# Designing a Minibinder for a Sigma-70 Region 2 Domain

The target is an RNA polymerase sigma-70 region 2 domain-containing protein from unclassified Asticcacaulis.

Target sequence: MPAIRLETDIATAKSSGRSVDALDILIARVAAGERPALTAIYHLMAGKMLALLLDVTPDRAAAEGVITATFVAIWRRAEDFQTFPGTASDWLFSILRDEAVTALGSLDALLPAHPRLRH

Starting binder: SKKKLMKKLTKIIKAKGLKKLPKKLKKLKKKYKKKKKNKTEEEEAEEEKEMMNLLKDTIMDVIDEVDEVEALLNQ

Predicted starting complex, target first:
Amino acid sequence: MPAIRLETDIATAKSSGRSVDALDILIARVAAGERPALTAIYHLMAGKMLALLLDVTPDRAAAEGVITATFVAIWRRAEDFQTFPGTASDWLFSILRDEAVTALGSLDALLPAHPRLRH
Amino acid sequence: SKKKLMKKLTKIIKAKGLKKLPKKLKKLKKKYKKKKKNKTEEEEAEEEKEMMNLLKDTIMDVIDEVDEVEALLNQ
């Protein structure tokens, strides 16, 4: 599957915009160590993340692995959002993109980086 | 270094947690298969919700183990 498709799908999900303000609050609570905030991010975002991943790989087990790595990274890196030059949705999907590249192949060789996700 | 060790251990813990998930999913699929042969859209949505909840539980278990291993390495 071409990596261009995942980047296009991420841009489409961001334009929906439905959980942006709630996501800001939730990421701050994750950074404070509140596990229920991470669960709330999962309920809001994991279905979208899975759908995006299944557009670029038919392997659901691999997609579940990427989602797992993404939420581990959200938990461990939530303080990084404080200095991130983008929305909460941009940040969450930047982590998803990084983990998808690691597990499924390089997306950077096939797609330009999203301006907000890279300086 | 401790950072490199923590990264390797996190990868192992993620792989271990994910290895359990296919067995749980197989049991879940048997449950819904025996209920009805022709699932409605509502039943398909319920099955998907339960599958996503199993993934959530796997993620939270992985996070717990990663945090515990990190705490032990920092003692």

All structures and binding effects here are computed rather than measured, and could be mistaken.

## K56P and V66L

Binder K56 packs on target Y42, with a backbone hydrogen bond, and binder V66 rests against target R76. Are K56P and V66L predicted to strengthen binding?

No, predicted binding gets far weaker, so the starting design remains the baseline. P56 still touches Y42 but loses the hydrogen bond, while L66 only grazes target V72 and R76. Proline may distort the binder's second helix, though neither change is tested alone.

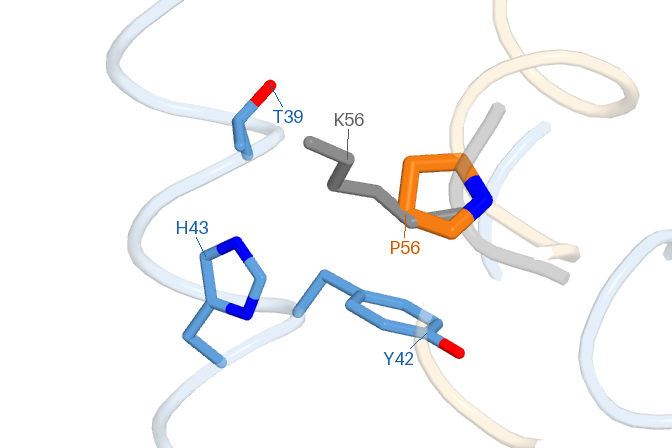
K56P near target T39, Y42 and H43, with the old side chain gray, the new one orange and target residues blue. Each close-up shows one of several predicted models, with close polar atoms joined by dashes; the text counts only contacts that most of the models share.

## N53E and M60I

In the second helix, binder N53 has no steady partner, while M60 packs on target R35, L38 and T39. Would N53E and M60I tighten or loosen the modelled grip?

Tighten it, and this mutant becomes the baseline. E53 hydrogen-bonds to target H43, whereas I60 merely brushes L38 and T39, and binder K56 loses its backbone hydrogen bond. The new polar contact may help, but the changes share the credit.

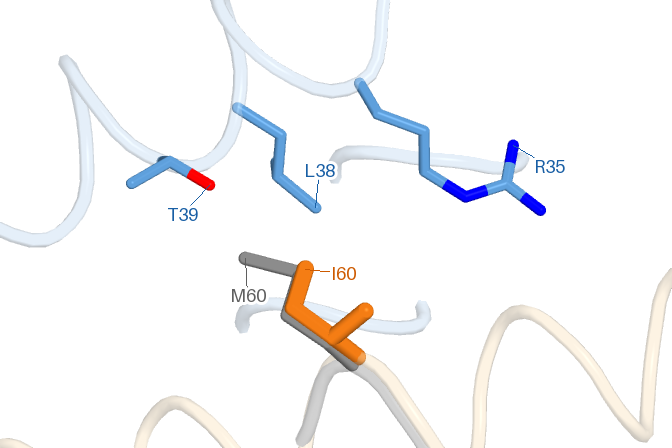
M60I beside target R35, L38 and T39.

## L21D and I63L

Binder L21, in the first helix, lies against target E64, and binder I63 contacts target R35, V72 and W75. Do L21D and I63L improve predicted affinity?

No, it drops sharply. D21 has no lasting contact, and L63 keeps the same partners, but binder D67 loses its hydrogen bond to W75. Aspartate may be repelled by E64, or leucine's shape may disturb its neighbors.

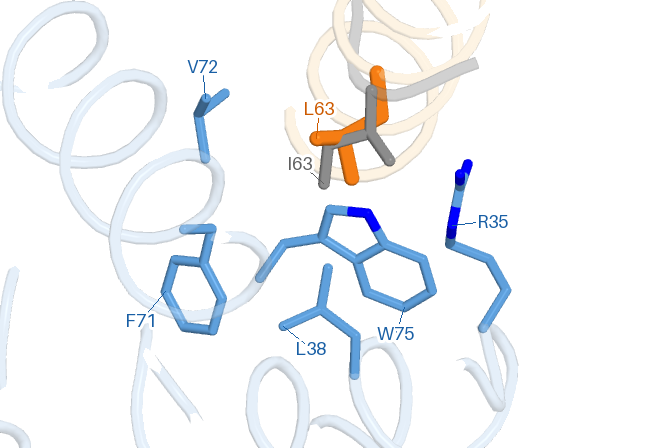
I63L among target R35, L38, F71, V72 and W75.

## K14I and L55F

Binder K14 packs on target A69 and V72, and binder L55 on target E64 and I67. What, is the predicted binding consequence of K14I and L55F?

None, so the baseline stays. I14 adds target T68 and F55 adds target Y42, while binder I63 loses target R35. The surface seems to accommodate these hydrophobic side chains without rewarding them.

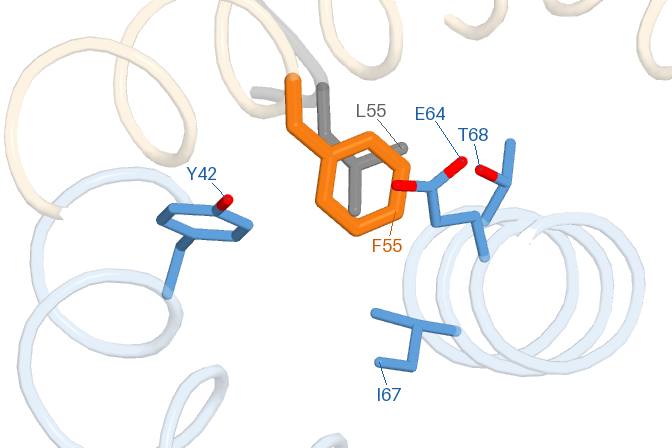
L55F beside target Y42, E64, I67 and T68.

## L18K and E70A

Binder L18 covers target G65 and T68, and binder E70 forms a salt bridge with target R76. How is the L18K and E70A mutant expected to bind compared with the baseline?

Far more weakly. K18 finds no steady partner and A70 scarcely reaches R76, although binder D67 now pairs with that arginine. Lost hydrophobic cover, the lost E70 bridge, or both could be responsible.

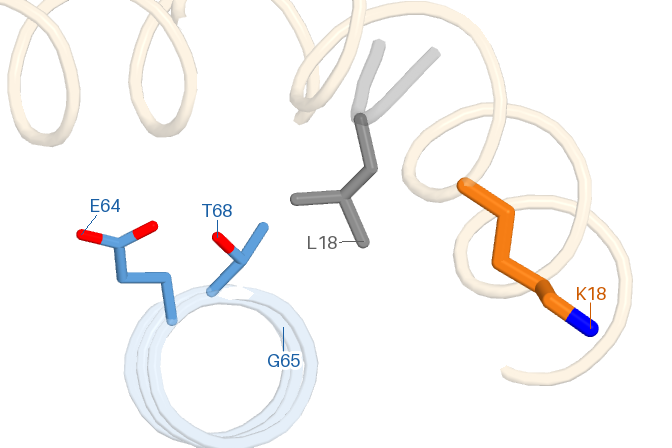
L18K near target E64, G65 and T68.

## L25Q

Binder L25, in the first helix, only skims target E64. What happens to predicted binding with L25Q?

It improves, and this mutant becomes the baseline. Q25 hydrogen-bonds to E64. An amide can donate a hydrogen to a carboxylate, which leucine's side chain cannot, and that probably explains the gain.

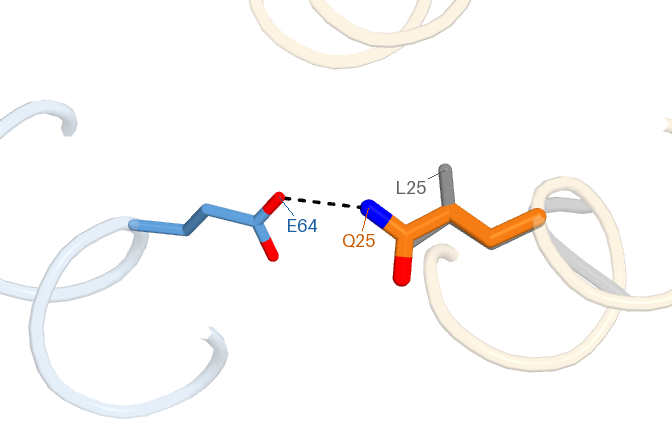
L25Q beside target E64.

## K56L and E70Q

Binder K56 leans on target Y42, and binder E70 pairs with target R76. Do K56L and E70Q strengthen the modelled hold?

No, it stays roughly where it was, and neither change is kept. L56 packs on Y42 and target H43, while Q70 hydrogen-bonds to R76. A neutral polar partner may suffice for that arginine, unless the two changes offset each other.

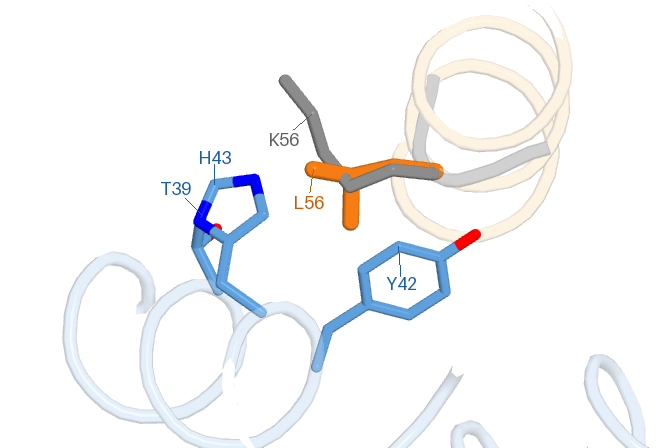
K56L near target T39, Y42 and H43.

## M52T and D67L

Binder M52 packs on target A46 and L50 and has a backbone hydrogen bond with target Y42. Binder D67 forms a salt bridge with target R35 and a hydrogen bond with W75. Would M52T and D67L tighten or loosen the predicted grip?

Loosen it greatly. T52 retains only the backbone bond, and L67 simply rests on W75. Threonine seems too short for the hydrophobic patch, and leucine cannot replace aspartate's polar bonds. Either loss could matter.

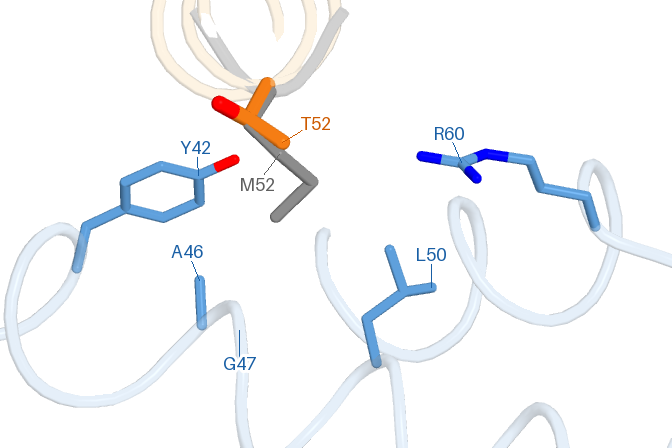
M52T with target Y42, A46, G47, L50 and R60.

## E53T and K56V

Binder E53 hydrogen-bonds to target H43, and binder K56 touches target Y42. Do E53T and K56V improve computed affinity?

No, it holds about steady, and the baseline stands. T53 has no consistent contact, while V56 still packs on Y42. The H43 bond therefore looks dispensable, at least alongside valine at binder position 56.

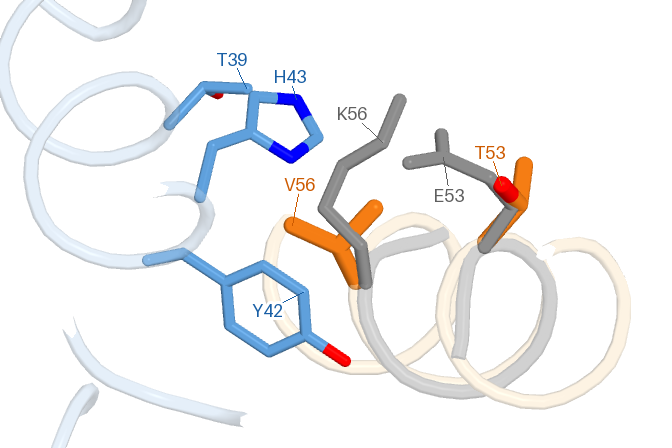
K56V and E53T near target T39, Y42 and H43.

## L18E and M52L

Binder L18 sits on target G65 and T68, while binder M52 reaches target A46 and L50. What do L18E and M52L mean for predicted binding?

Decline. E18 touches only G65, and L52 keeps the backbone bond to target Y42 but loses A46 and L50. Leucine may lack methionine's reach, and glutamate may suit this uncharged spot poorly, but their effects cannot be separated.

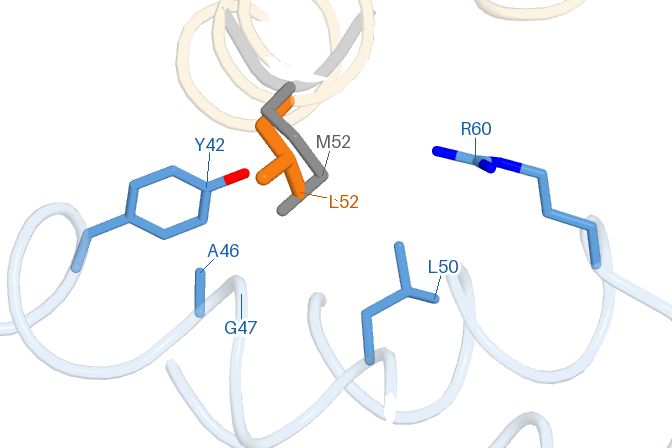
M52L with target Y42, A46, G47, L50 and R60.

## M51K

Binder M51, in the second helix, makes only glancing contact with target R60 and E64. How does the M51K mutant's predicted binding compare with the baseline's?

It is weaker. K51 brings a positive charge close to R60, so repulsion is the likely cause. Even a peripheral position can apparently impose a cost.

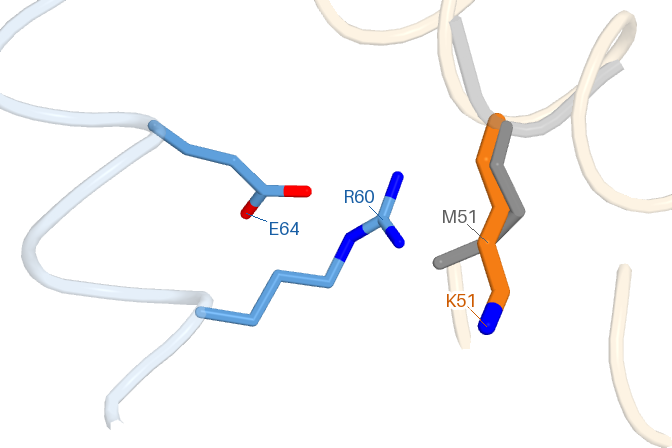
M51K near target R60 and E64.

## I59D

Binder I59, in the second helix, nestles among target Y42, I67, T68 and F71. What happens to modelled binding with I59D?

It deteriorates severely, and the mutant cannot be placed on the target with confidence. Burying a carboxylate among these largely hydrophobic side chains would strip away its water with little compensation, which probably undermines the interface.

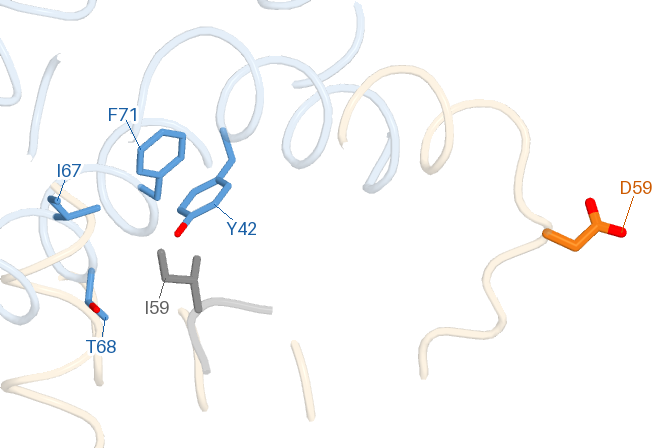
I59D laid onto the earlier design's pose, with target Y42, I67, T68 and F71.

## Q25K

Binder Q25 hydrogen-bonds to target E64. Is Q25K expected to strengthen binding?

No, expected binding is about unchanged, so Q25 stays. K25 forms a salt bridge with E64 but also approaches the positive target R60. Attraction and repulsion may roughly cancel.

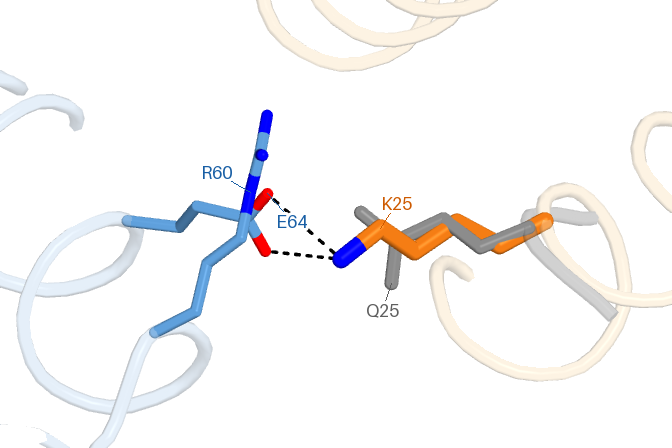
Q25K near target R60 and E64.

## T10I and I60M

Binder T10 hardly meets target V72, and binder I60 brushes target L38 and T39. Would T10I and I60M tighten or loosen the computed grip?

Neither, likely, and the baseline stays. I10 packs on target R76, and M60 regains its hold on target R35, L38 and T39. The contacts do not explain why this extra packing brings no benefit.

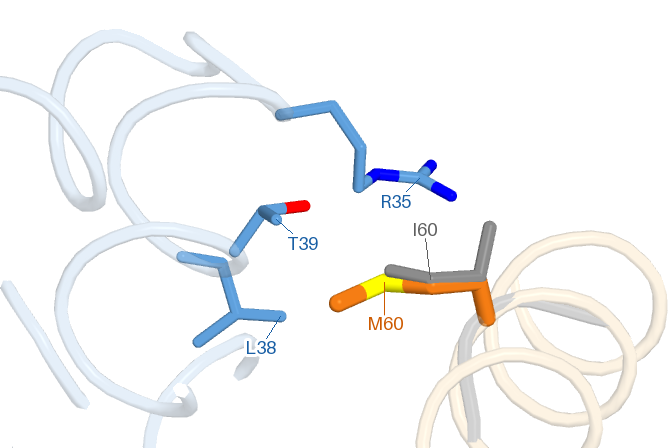
I60M beside target R35, L38 and T39.

## I63V

Binder I63 contacts target R35, V72 and W75. Does I63V improve predicted affinity?

No, it remains about level, and I63 stays. V63 gives up R35 but keeps V72 and W75, while binder V62 gains contact with V72. Preserving the hydrophobic contacts seems to be enough.

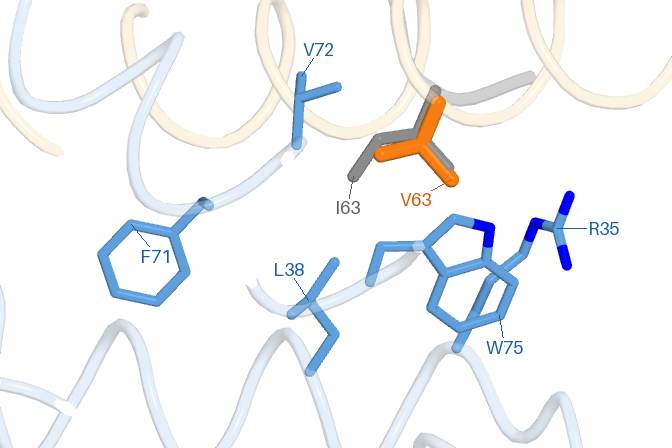
I63V among target R35, L38, F71, V72 and W75.

## T10I

Binder T10, in the first helix, grazes target V72. What is the predicted binding consequence of T10I alone?

None, and it is not kept. I10 again packs on target R76, while binder L21 loses target E64. Since adding I60M also made little difference, isoleucine and methionine appear similarly acceptable at binder position 60.

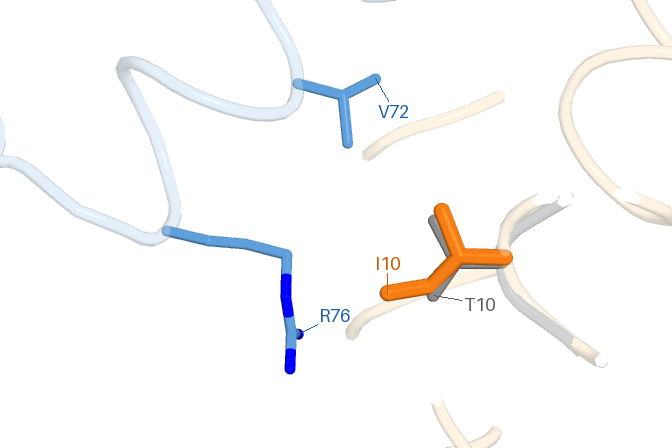
T10I near target V72 and R76.

## The final design and what the target wants

The best design carries L25Q, N53E and M60I. It is predicted to bind better than the start, with a confidently modelled interface.

Final binder: SKKKLMKKLTKIIKAKGLKKLPKKQKKLKKKYKKKKKNKTEEEEAEEEKEMMELLKDTIIDVIDEVDEVEALLNQ

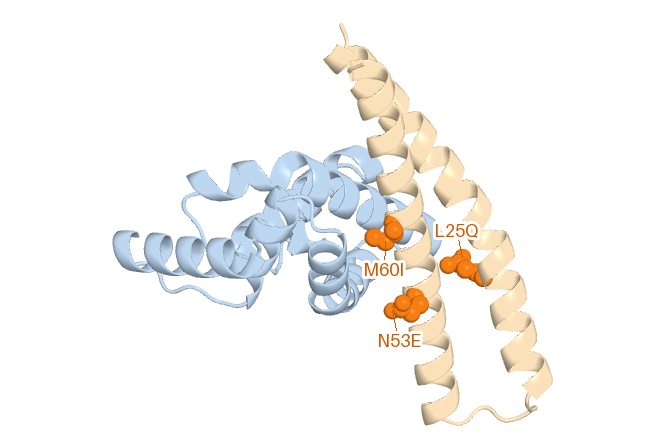
The whole final complex, with the target pale blue, the binder pale orange and side chains that differ from the start as orange spheres.

The predictions favor a hydrophobic center, with binder I59 against target Y42, I67, T68 and F71, and isoleucine or valine at binder position 63 against target V72 and W75. They also favor keeping binder L18 over target G65 and T68, and the long M52 reaching target A46 and L50, although both are only tested in paired changes.

Around this center, the predictions favor matched polar groups. Binder position 25 suits a hydrogen-bond donor for target E64, with glutamine giving the only isolated gain. The final model pairs binder E48 with target R60, binder D64 and D67 with target R35, and binder E70 with target R76, though none of these bridges is tested alone. Binder positions 10, 14, 53, 55 and 60 appear more forgiving.

The clearest things to avoid are a buried acid at binder position 59 and a positive charge at 51, beside target R60. Proline at 56, charged residues at 18, aspartate at 21 and leucine at 67 are also suspect, on evidence from paired changes. Extra packing alone does not reliably improve predicted binding.